# Mutating an antibody Fv against a Bacillota RNA-binding protein

A tryptophan on a helix, with lysine and arginine side chains nearby, was the most distinctive residue of this site on an RNA-binding protein from Bacillota. The binder was an antibody Fv, numbered here sequentially along each chain. All structures and binding effects were computed, and none was measured.

Target: MSEKIKLETEFITLGQLLKDEGVIATGGQAKWFLRENSVLVNGSPEDRRGKKLHLGDVVVVGDQTFEIE

Starting Fv: VH: QVQLVQSGAEVKKPGSSVKVSCKASGGSLSTYGAHWVRQAPGQGLEWMGGIVSLFSAIDYNQRFKGRVTITADESTSTAYMELSSLRSEDTAVYYCARENLTDDNKNGLDYWGQGTLVTVSS VL: DIVMTQTPLSLSVTPGQPASISCRSSQSLLLSDGNNYLHWYLQKPGQSPQLLIYFASNRYSGVPDRFSGSGSGTDFTLKISRVEAEDVGVYYCMQNLDLAYTFGQGTKLEIK

Computed backbone of the complex, before any changes:
């Protein structure tokens, strides 16, 4: 399942994406979630909530895919 | 009002282990971070590790790697810290503390237990 | 690990006078959500630590308004506008931006 995420700024962070899409309830939960859950950014594992996501980036969380546009 | 109530003081011999409990009354720990912080006599605060049961996430200060085990029992709202291979330098007050992870506008270790003195002597 | 450095380590203050405590981190504590993941605690003699300030500048519930926090990034300050006898104890800054969480060394506040 793939969702398209409209970028309204130069970037959003991985932590913000996770919160905006309801994967986590608060930004403070991001570092704990990422410790135990695999997230791929453009096919590479990512565990930093501050990772900047730009136009064209693809994020995979579990069975969900988010395409930044 | 949430209170964190810890198990009582303990006197231990070098080489043994200690397990300290921390029970949350008036609230749940499952969606909060439960943390352990120790303070040796006359010294500052040292973070030992923490657990967030919601994500099955645990982390330890690397200084204690291999000696600290942190667990939680969600049914009793109780967190535990076990420190093994005790040395005299482990004599300290051990605190549990709750991390607020439920509100974007709040943070920090907002509730602390009363502390548990662990004395390690032969 | 993020190193937290407090200055001074000890402070002796006449009642009614201001006090200022500095905390410096080895890395920025400002996240893109606009928050600085820096918190201040007071440990009064014989007591557990208690939260005073979270996110650098927000007073925790029940904390008197003579306490204020400021700063951003790597440089933070806790101020007490008028020190009272009940303010005696050790003040700690702490970061929870990254694991492992780390504290400053503490600043002991005494009344002279």
């Amino acid at each position: 399942m793939s969702e398209k995420i409209k970028l309204e700024t130069e970037f959003i962070t991985l932590g913000q994406l996770l919160k905006d899409e309801g994967v986590i309830a608060t930004g403070g939960q991001a570092k704990w979630f990422l410790r135990e859950n695999s997230v791929l950014v453009n096919g590479s594992p990512e565990d930093r909530r501050g990772k900047k996501l730009h136009l064209g980036d693809v994020v995979v969380v579990g069975d969900q895919t988010f395409e930044i546009e | 009002q949430v209170q964190l109530v810890q198990s009582g003081a303990e006197v231990k011999k070098p080489g043994s282990s200690v397990k300290v409990s921390c029970k949350a009354s008036g609230g749940s720990l499952s969606t909060y971070g439960a943390h352990w912080v120790r303070q040796a006599p006359g010294q500052g605060l040292e973070w030992m590790g923490g657990i967030v049961s919601l994500f099955s996430a645990i982390d330890y200060n690397q200084r204690f790697k291999g000696r600290v085990t942190i667990t939680a029992d969600e049914s009793t709202s109780t967190a535990y810290m076990e420190l093994s291979s005790l040395r005299s330098e482990d004599t300290a007050v051990y605190y549990c503390a709750r991390e607020n992870l439920t509100d974007d506008n709040k943070n920090g270790l907002d509730y602390w237990g009363q502390g548990t003195l662990v004395t390690v002597s032969s | 690990d993020i190193v937290m450095t407090q200055t001074p380590l000890s402070l002796s203050v006449t009642p009614g006078q201001p006090a200022s405590i500095s905390c410096r981190s080895s890395q920025s504590l400002l996240l893109s959500d606009g928050n600085n993941y820096l918190h201040w605690y007071l440990q009064k003699p014989g007591q557990s630590p208690q939260l005073l300030i979270y996110f650098a500048s927000n007073r925790y519930s029940g904390v008197p308004d003579r306490f204020s926090g400021s700063g951003s990034g790597t440089d933070f300050t806790l101020k007490i506008s008028r020190v009272e006898a009940e303010d005696v104890g050790v003040y700690y800054c702490m970061q929870n931006l990254d694991l492992a969480y780390t504290f400053g060394q503490g600043t002991k506040l005494e009344i002279k």

At the start, heavy His35, Val52, Phe55 and Ala57 gathered around target Trp32, while heavy Asp59, Glu99 and Asp104 formed salt bridges with target Arg35, Lys31 and Lys19, respectively. Each variant was built on the reference, the best design up to that point.

## Heavy Ser50 and Asp58

In this model, serine in place of heavy Gly50 with aspartate in place of heavy Ile58 appeared to leave the Fv far worse at binding. Both original residues had only grazed target Trp32. The variant could not be placed reliably, so no contacts explained the loss.

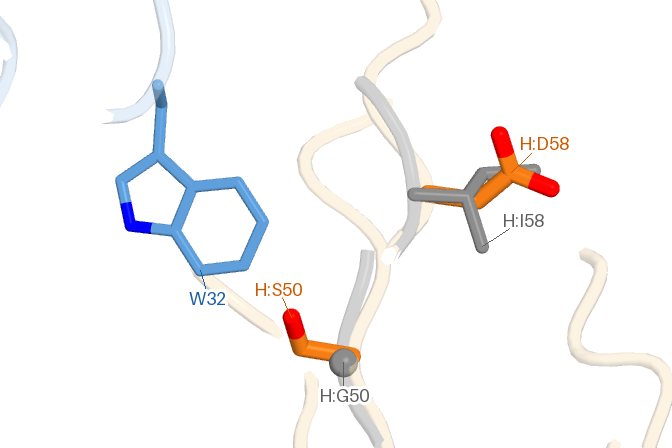
Heavy Ser50 and Asp58 laid onto the earlier pose near target Trp32, with old side chains gray, new ones orange and target residues blue. Throughout, dashed lines are the polar contacts of just the one model drawn; the discussion ignores those that don't recur across predictions.

## Heavy Tyr50 and Ile57

The variant with tyrosine in place of heavy Gly50 and isoleucine in place of heavy Ala57 performed far worse than the reference in the prediction. The alanine had rested against target Trp32. Larger side chains may have crowded that ring, but the new pose was too uncertain to tell.

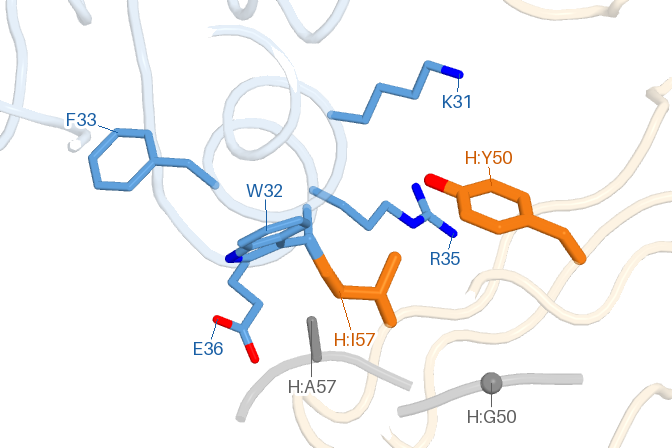
Heavy Tyr50 and Ile57 with target Lys31, Trp32 and Arg35.

## Heavy Trp35 and Trp99

Tryptophan in place of both heavy His35 and heavy Glu99 was predicted to reduce affinity sharply. The histidine had touched target Trp32, and the glutamate had paired with target Lys31. No dependable pose emerged, leaving added bulk and lost charge as possible causes.

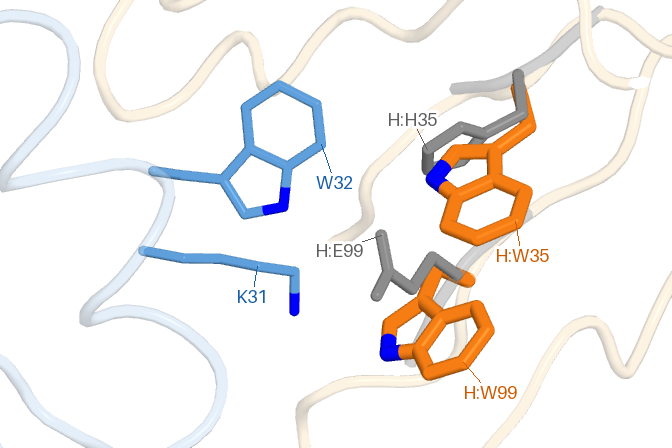
Heavy Trp35 and Trp99 laid onto the earlier pose near target Lys31 and Trp32.

## Heavy Glu59 and light Gln96

Glutamate in place of heavy Asp59 with glutamine in place of light Asn96 appeared to weaken modelled binding. Each side chain grew by one carbon, and both residues kept their contacts. However, heavy Glu99 lost its salt bridge to target Lys31, a plausible cost. The starting Fv remained the reference.

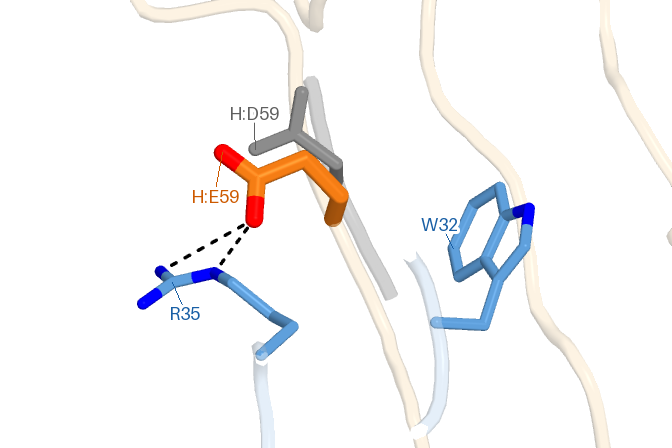
Heavy Glu59 with target Trp32 and Arg35.

## Light Asp32 and Tyr97

With aspartate in place of light Ser32 and tyrosine in place of light Leu97, the variant was predicted to outperform the reference, and replaced it. The serine had hardly reached target Thr13, whereas the aspartate lay against it and formed a hydrogen bond. Light 97 kept its backbone bond to target Arg49. The new contacts pointed to the aspartate, though neither mutation was tested alone.

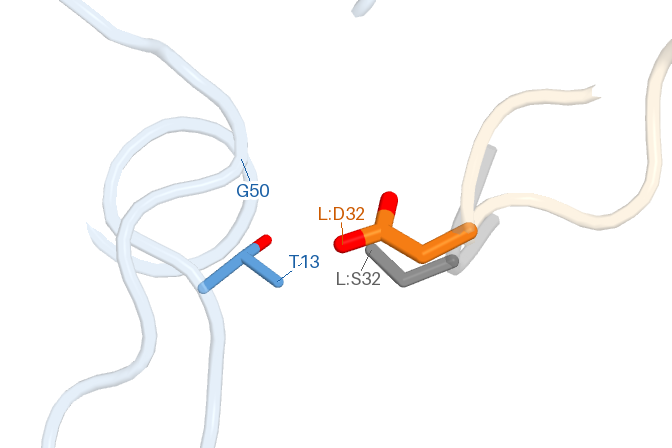
Light Asp32 with target Thr13 and Gly50.

## Heavy Tyr55 and light Trp37

Tyrosine in place of heavy Phe55 with tryptophan in place of light Tyr37 enhanced computed affinity, and both were kept. Heavy Tyr55 preserved the ring's packing and added a hydrogen bond to target Gln29. Light Trp37 reached target Gly28 and Arg49, where the smaller tyrosine had made no lasting contact. Either could have contributed.

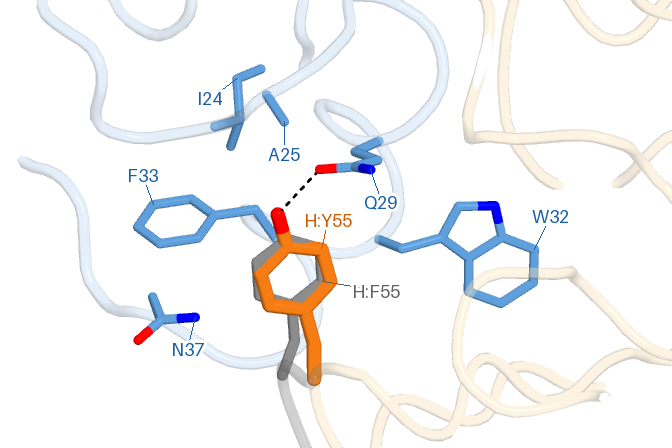
Heavy Tyr55 with target Gln29, Trp32 and Phe33.

## Heavy Glu59 and Pro101

In the model, glutamate in place of heavy Asp59 with proline in place of heavy Leu101 left the Fv a much poorer binder. The glutamate still paired with target Arg35 but no longer packed against it. The leucine's backbone hydrogen bonds to target Thr26 and Gln29 vanished. Proline lacks an amide hydrogen and constrains the backbone, which may have disrupted this loop's fit.

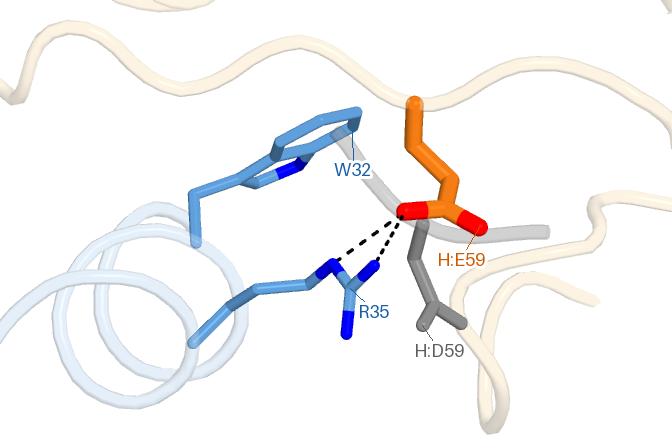
Heavy Glu59 beside target Trp32 and Arg35.

## Light Asp96

The variant with aspartate in place of light Asn96 did better in the prediction and became the reference. Its backbone bonds to target Lys31 and Arg49 were unchanged. Target Trp32 exchanged a hydrogen bond with light Tyr101 for one with heavy Glu99, and regained contact with heavy Leu101. A negative charge probably suited these basic surroundings even without a direct salt bridge.

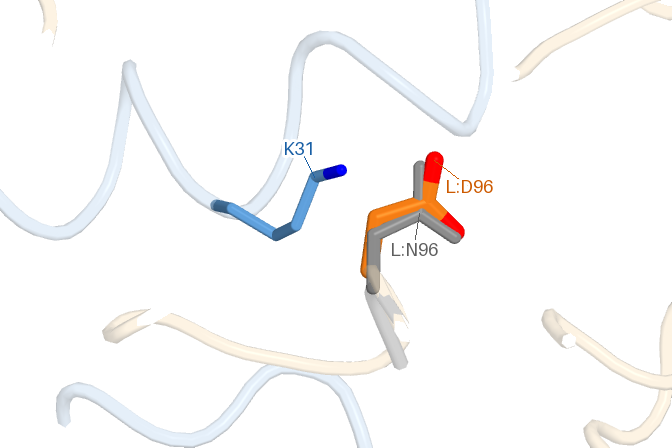
Light Asp96 with target Lys31.

## Heavy Phe57 and light Gln33

Phenylalanine in place of heavy Ala57 with glutamine in place of light Asp33 greatly reduced predicted affinity. The new ring reached target Phe33, but heavy Tyr55 lost its packing against target Trp32 and Phe33 and its bond to target Gln29. The two binder rings may have competed for space. Light 33 made little contact in either form.

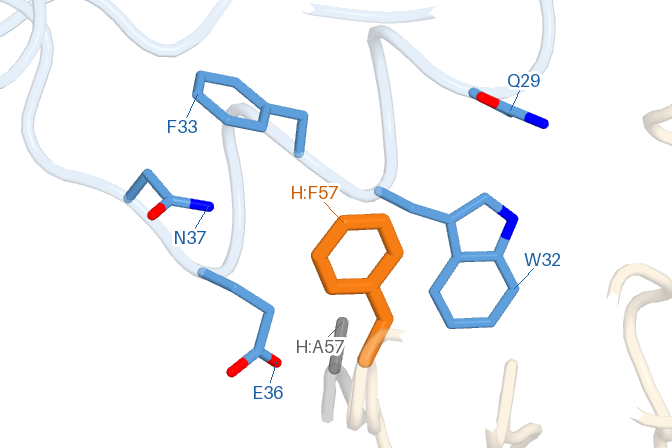
Heavy Phe57 with target Trp32, Phe33 and Glu36.

## Heavy Gln59 and light Thr32

Glutamine in place of heavy Asp59 with threonine in place of light Asp32 appeared to make modelled binding far worse. At heavy 59, the salt bridge to target Arg35 became a hydrogen bond. The threonine bonded to the backbone of target Gly50, giving up target Thr13 and Gln16. Removing two acids from a basic site was a likely cause.

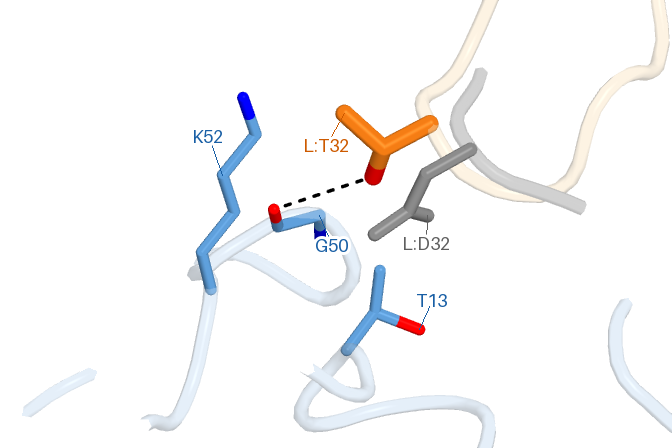
Light Thr32 near target Thr13 and Gly50, with the old binder laid onto the new pose.

## Heavy Lys58 and light Glu101

With lysine in place of heavy Ile58 and glutamate in place of light Tyr101, the variant beat the reference in the calculation, and both mutations were carried forward. Heavy 58 stayed at the fringe of the interface. At light 101, a hydrogen bond and packing against target Lys31 gave way to a salt bridge, supplying that lysine with another acidic partner.

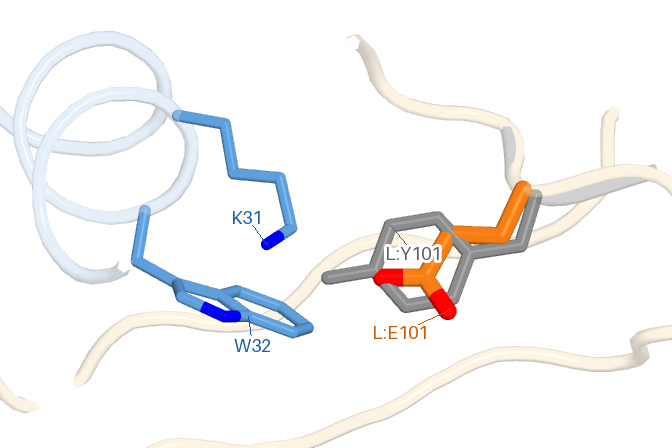
Light Glu101 with target Lys31 and Trp32.

## Heavy Tyr59 and light Gln32

Tyrosine in place of heavy Asp59 with glutamine in place of light Asp32 cut computed affinity steeply. The tyrosine lay against target Arg35 but could not pair with its charge. The glutamine bonded to the backbone of target Phe11 and Thr13, losing the bond to the threonine's side chain. New salt bridges from light Asp96 and Asp98 apparently did not compensate.

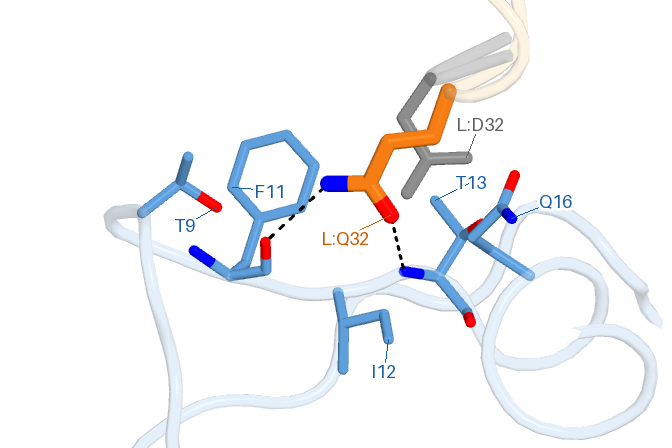
Light Gln32 with target Phe11, Ile12, Thr13 and Gln16.

## Heavy Phe55

In this model, phenylalanine in place of heavy Tyr55 left binding no better or worse. The hydrogen bond to target Gln29 disappeared, while the ring still covered target Gln29 and Trp32 and also met Phe33. The hydroxyl therefore seemed dispensable, though the reference kept it.

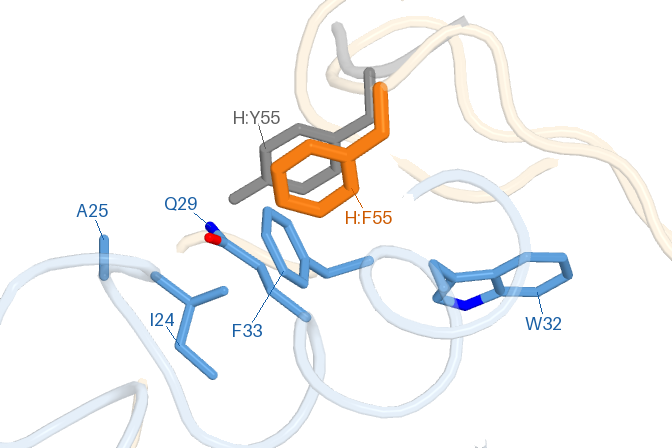
Heavy Phe55 with target Gln29, Trp32 and Phe33.

## Light Tyr96

The variant with tyrosine in place of light Asp96 was predicted to perform worse than the reference. The ring added packing against target Lys31 and a hydrogen bond to target Trp32. Yet heavy Glu99 lost its salt bridge to that lysine, and light Leu99 lost its packing against both residues. The added contacts seemed worth less than the charge and contacts they displaced.

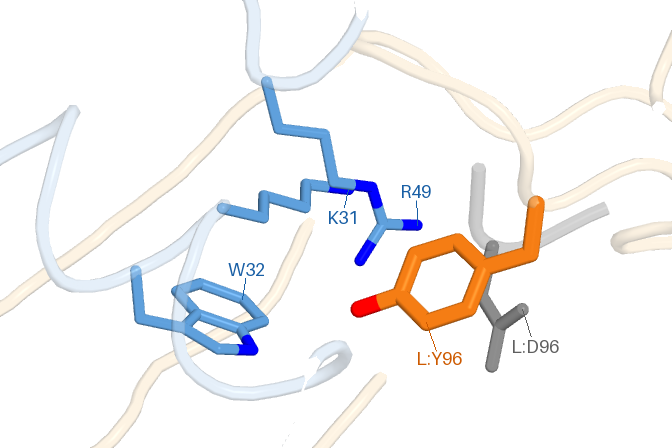
Light Tyr96 with target Lys31, Trp32 and Arg49.

## Light Lys96

Lysine in place of light Asp96 lowered predicted affinity by a large margin. The backbone bond to target Arg49 survived, but a positive charge now sat close to target Lys31, which again lost its pairing with heavy Glu99. Repulsion would explain why lysine fared even worse than neutral tyrosine.

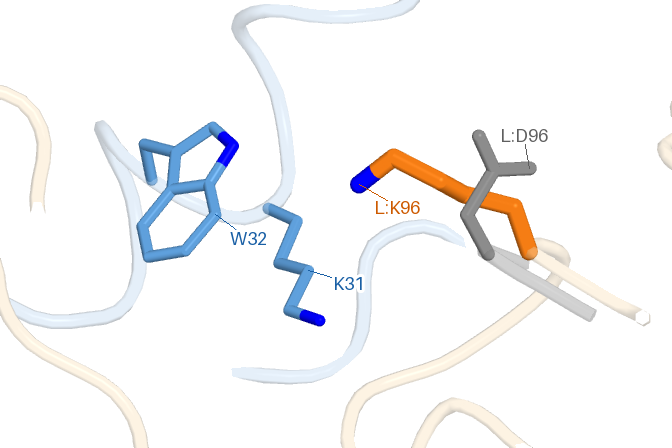
Light Lys96 with target Lys31 and Trp32.

## Heavy Asn101 and Ser107

Asparagine in place of heavy Leu101 with serine in place of heavy Asn107 appeared to impair binding in the model. Heavy 101 kept its backbone bond to target Thr26, but lost the one to target Gln29 and its packing against target Gly28, Gln29 and Trp32. Heavy 107 had scarcely met the target, so losing the nonpolar leucine was the likelier, though unproven, cause.

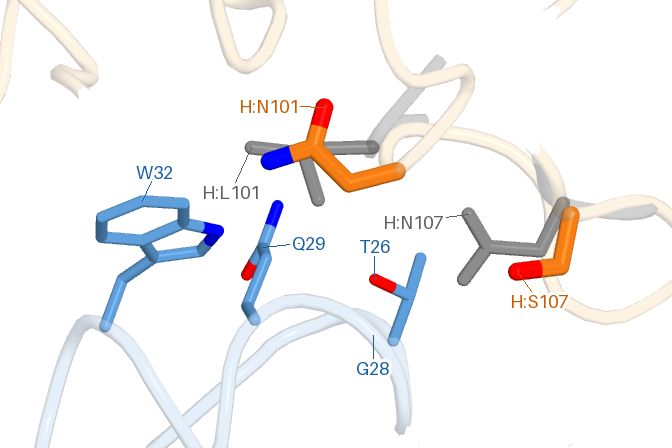
Heavy Asn101 and Ser107 with target Thr26, Gly28, Gln29 and Trp32.

## Light Tyr37

With tyrosine in place of light Trp37, the variant fell below the reference in predicted binding. The tyrosine still touched target Arg49 but left target Gly27 and Gly28. Glycines expose backbone that a broad indole can cover, and this single reversal suggested that the tryptophan had contributed to the earlier gain.

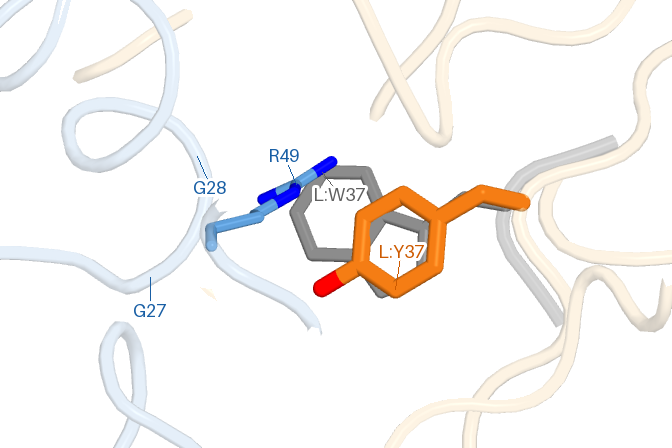
Light Tyr37 with target Gly27, Gly28 and Arg49.

## Heavy Phe55 and Ile58

Phenylalanine in place of heavy Tyr55 with isoleucine in place of heavy Lys58 was neutral for computed affinity, and the reference stood. The ring again kept its packing without the bond to target Gln29, and heavy 58 remained peripheral. By inference, light Glu101 accounted for the improvement it had shared with heavy Lys58.

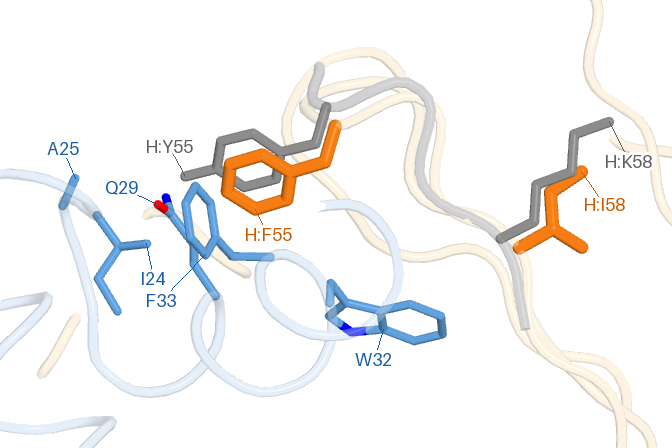
Heavy Phe55 and Ile58 with target Gln29, Trp32 and Phe33.

## The final Fv and the target's preferences

The best design carried heavy Tyr55 and Lys58 with light Asp32, Trp37, Asp96, Tyr97 and Glu101. It was predicted to bind far better than the starting Fv, and its interface was modelled with confidence.

Final Fv: VH: QVQLVQSGAEVKKPGSSVKVSCKASGGSLSTYGAHWVRQAPGQGLEWMGGIVSLYSAKDYNQRFKGRVTITADESTSTAYMELSSLRSEDTAVYYCARENLTDDNKNGLDYWGQGTLVTVSS VL: DIVMTQTPLSLSVTPGQPASISCRSSQSLLLDDGNNWLHWYLQKPGQSPQLLIYFASNRYSGVPDRFSGSGSGTDFTLKISRVEAEDVGVYYCMQDYDLAETFGQGTKLEIK

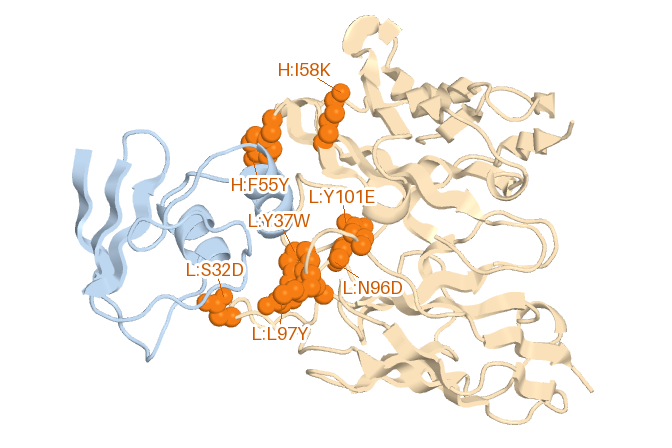
The whole final complex, with the target pale blue, the binder pale orange and side chains that differ from the start as orange spheres.

The predictions favored acids facing the target's basic residues: heavy Glu99 and light Glu101 at target Lys31, with a compact light Asp96 nearby, and heavy Asp59 at target Arg35. Heavy Asp104 paired with target Lys19 but was never varied. Light Asp32 supplied hydrogen bonds to target Thr13, although it, like heavy Asp59, changed only alongside other mutations.

They also favored close packing around target Trp32, from heavy His35, Val52, Ala57 and Leu101, light Leu99, and either phenylalanine or tyrosine at heavy 55. Over target Gly27 and Gly28, tryptophan was preferred at light 37.

The clearest things to avoid were positive charge or bulk at light 96, where every variant with a longer side chain broke the bridge between heavy Glu99 and target Lys31. On the weaker evidence of paired mutations, the predictions also disfavored larger residues at heavy 35, 50, 57 and 99, proline or asparagine at heavy 101, and removal of the acids at heavy 59 and light 32.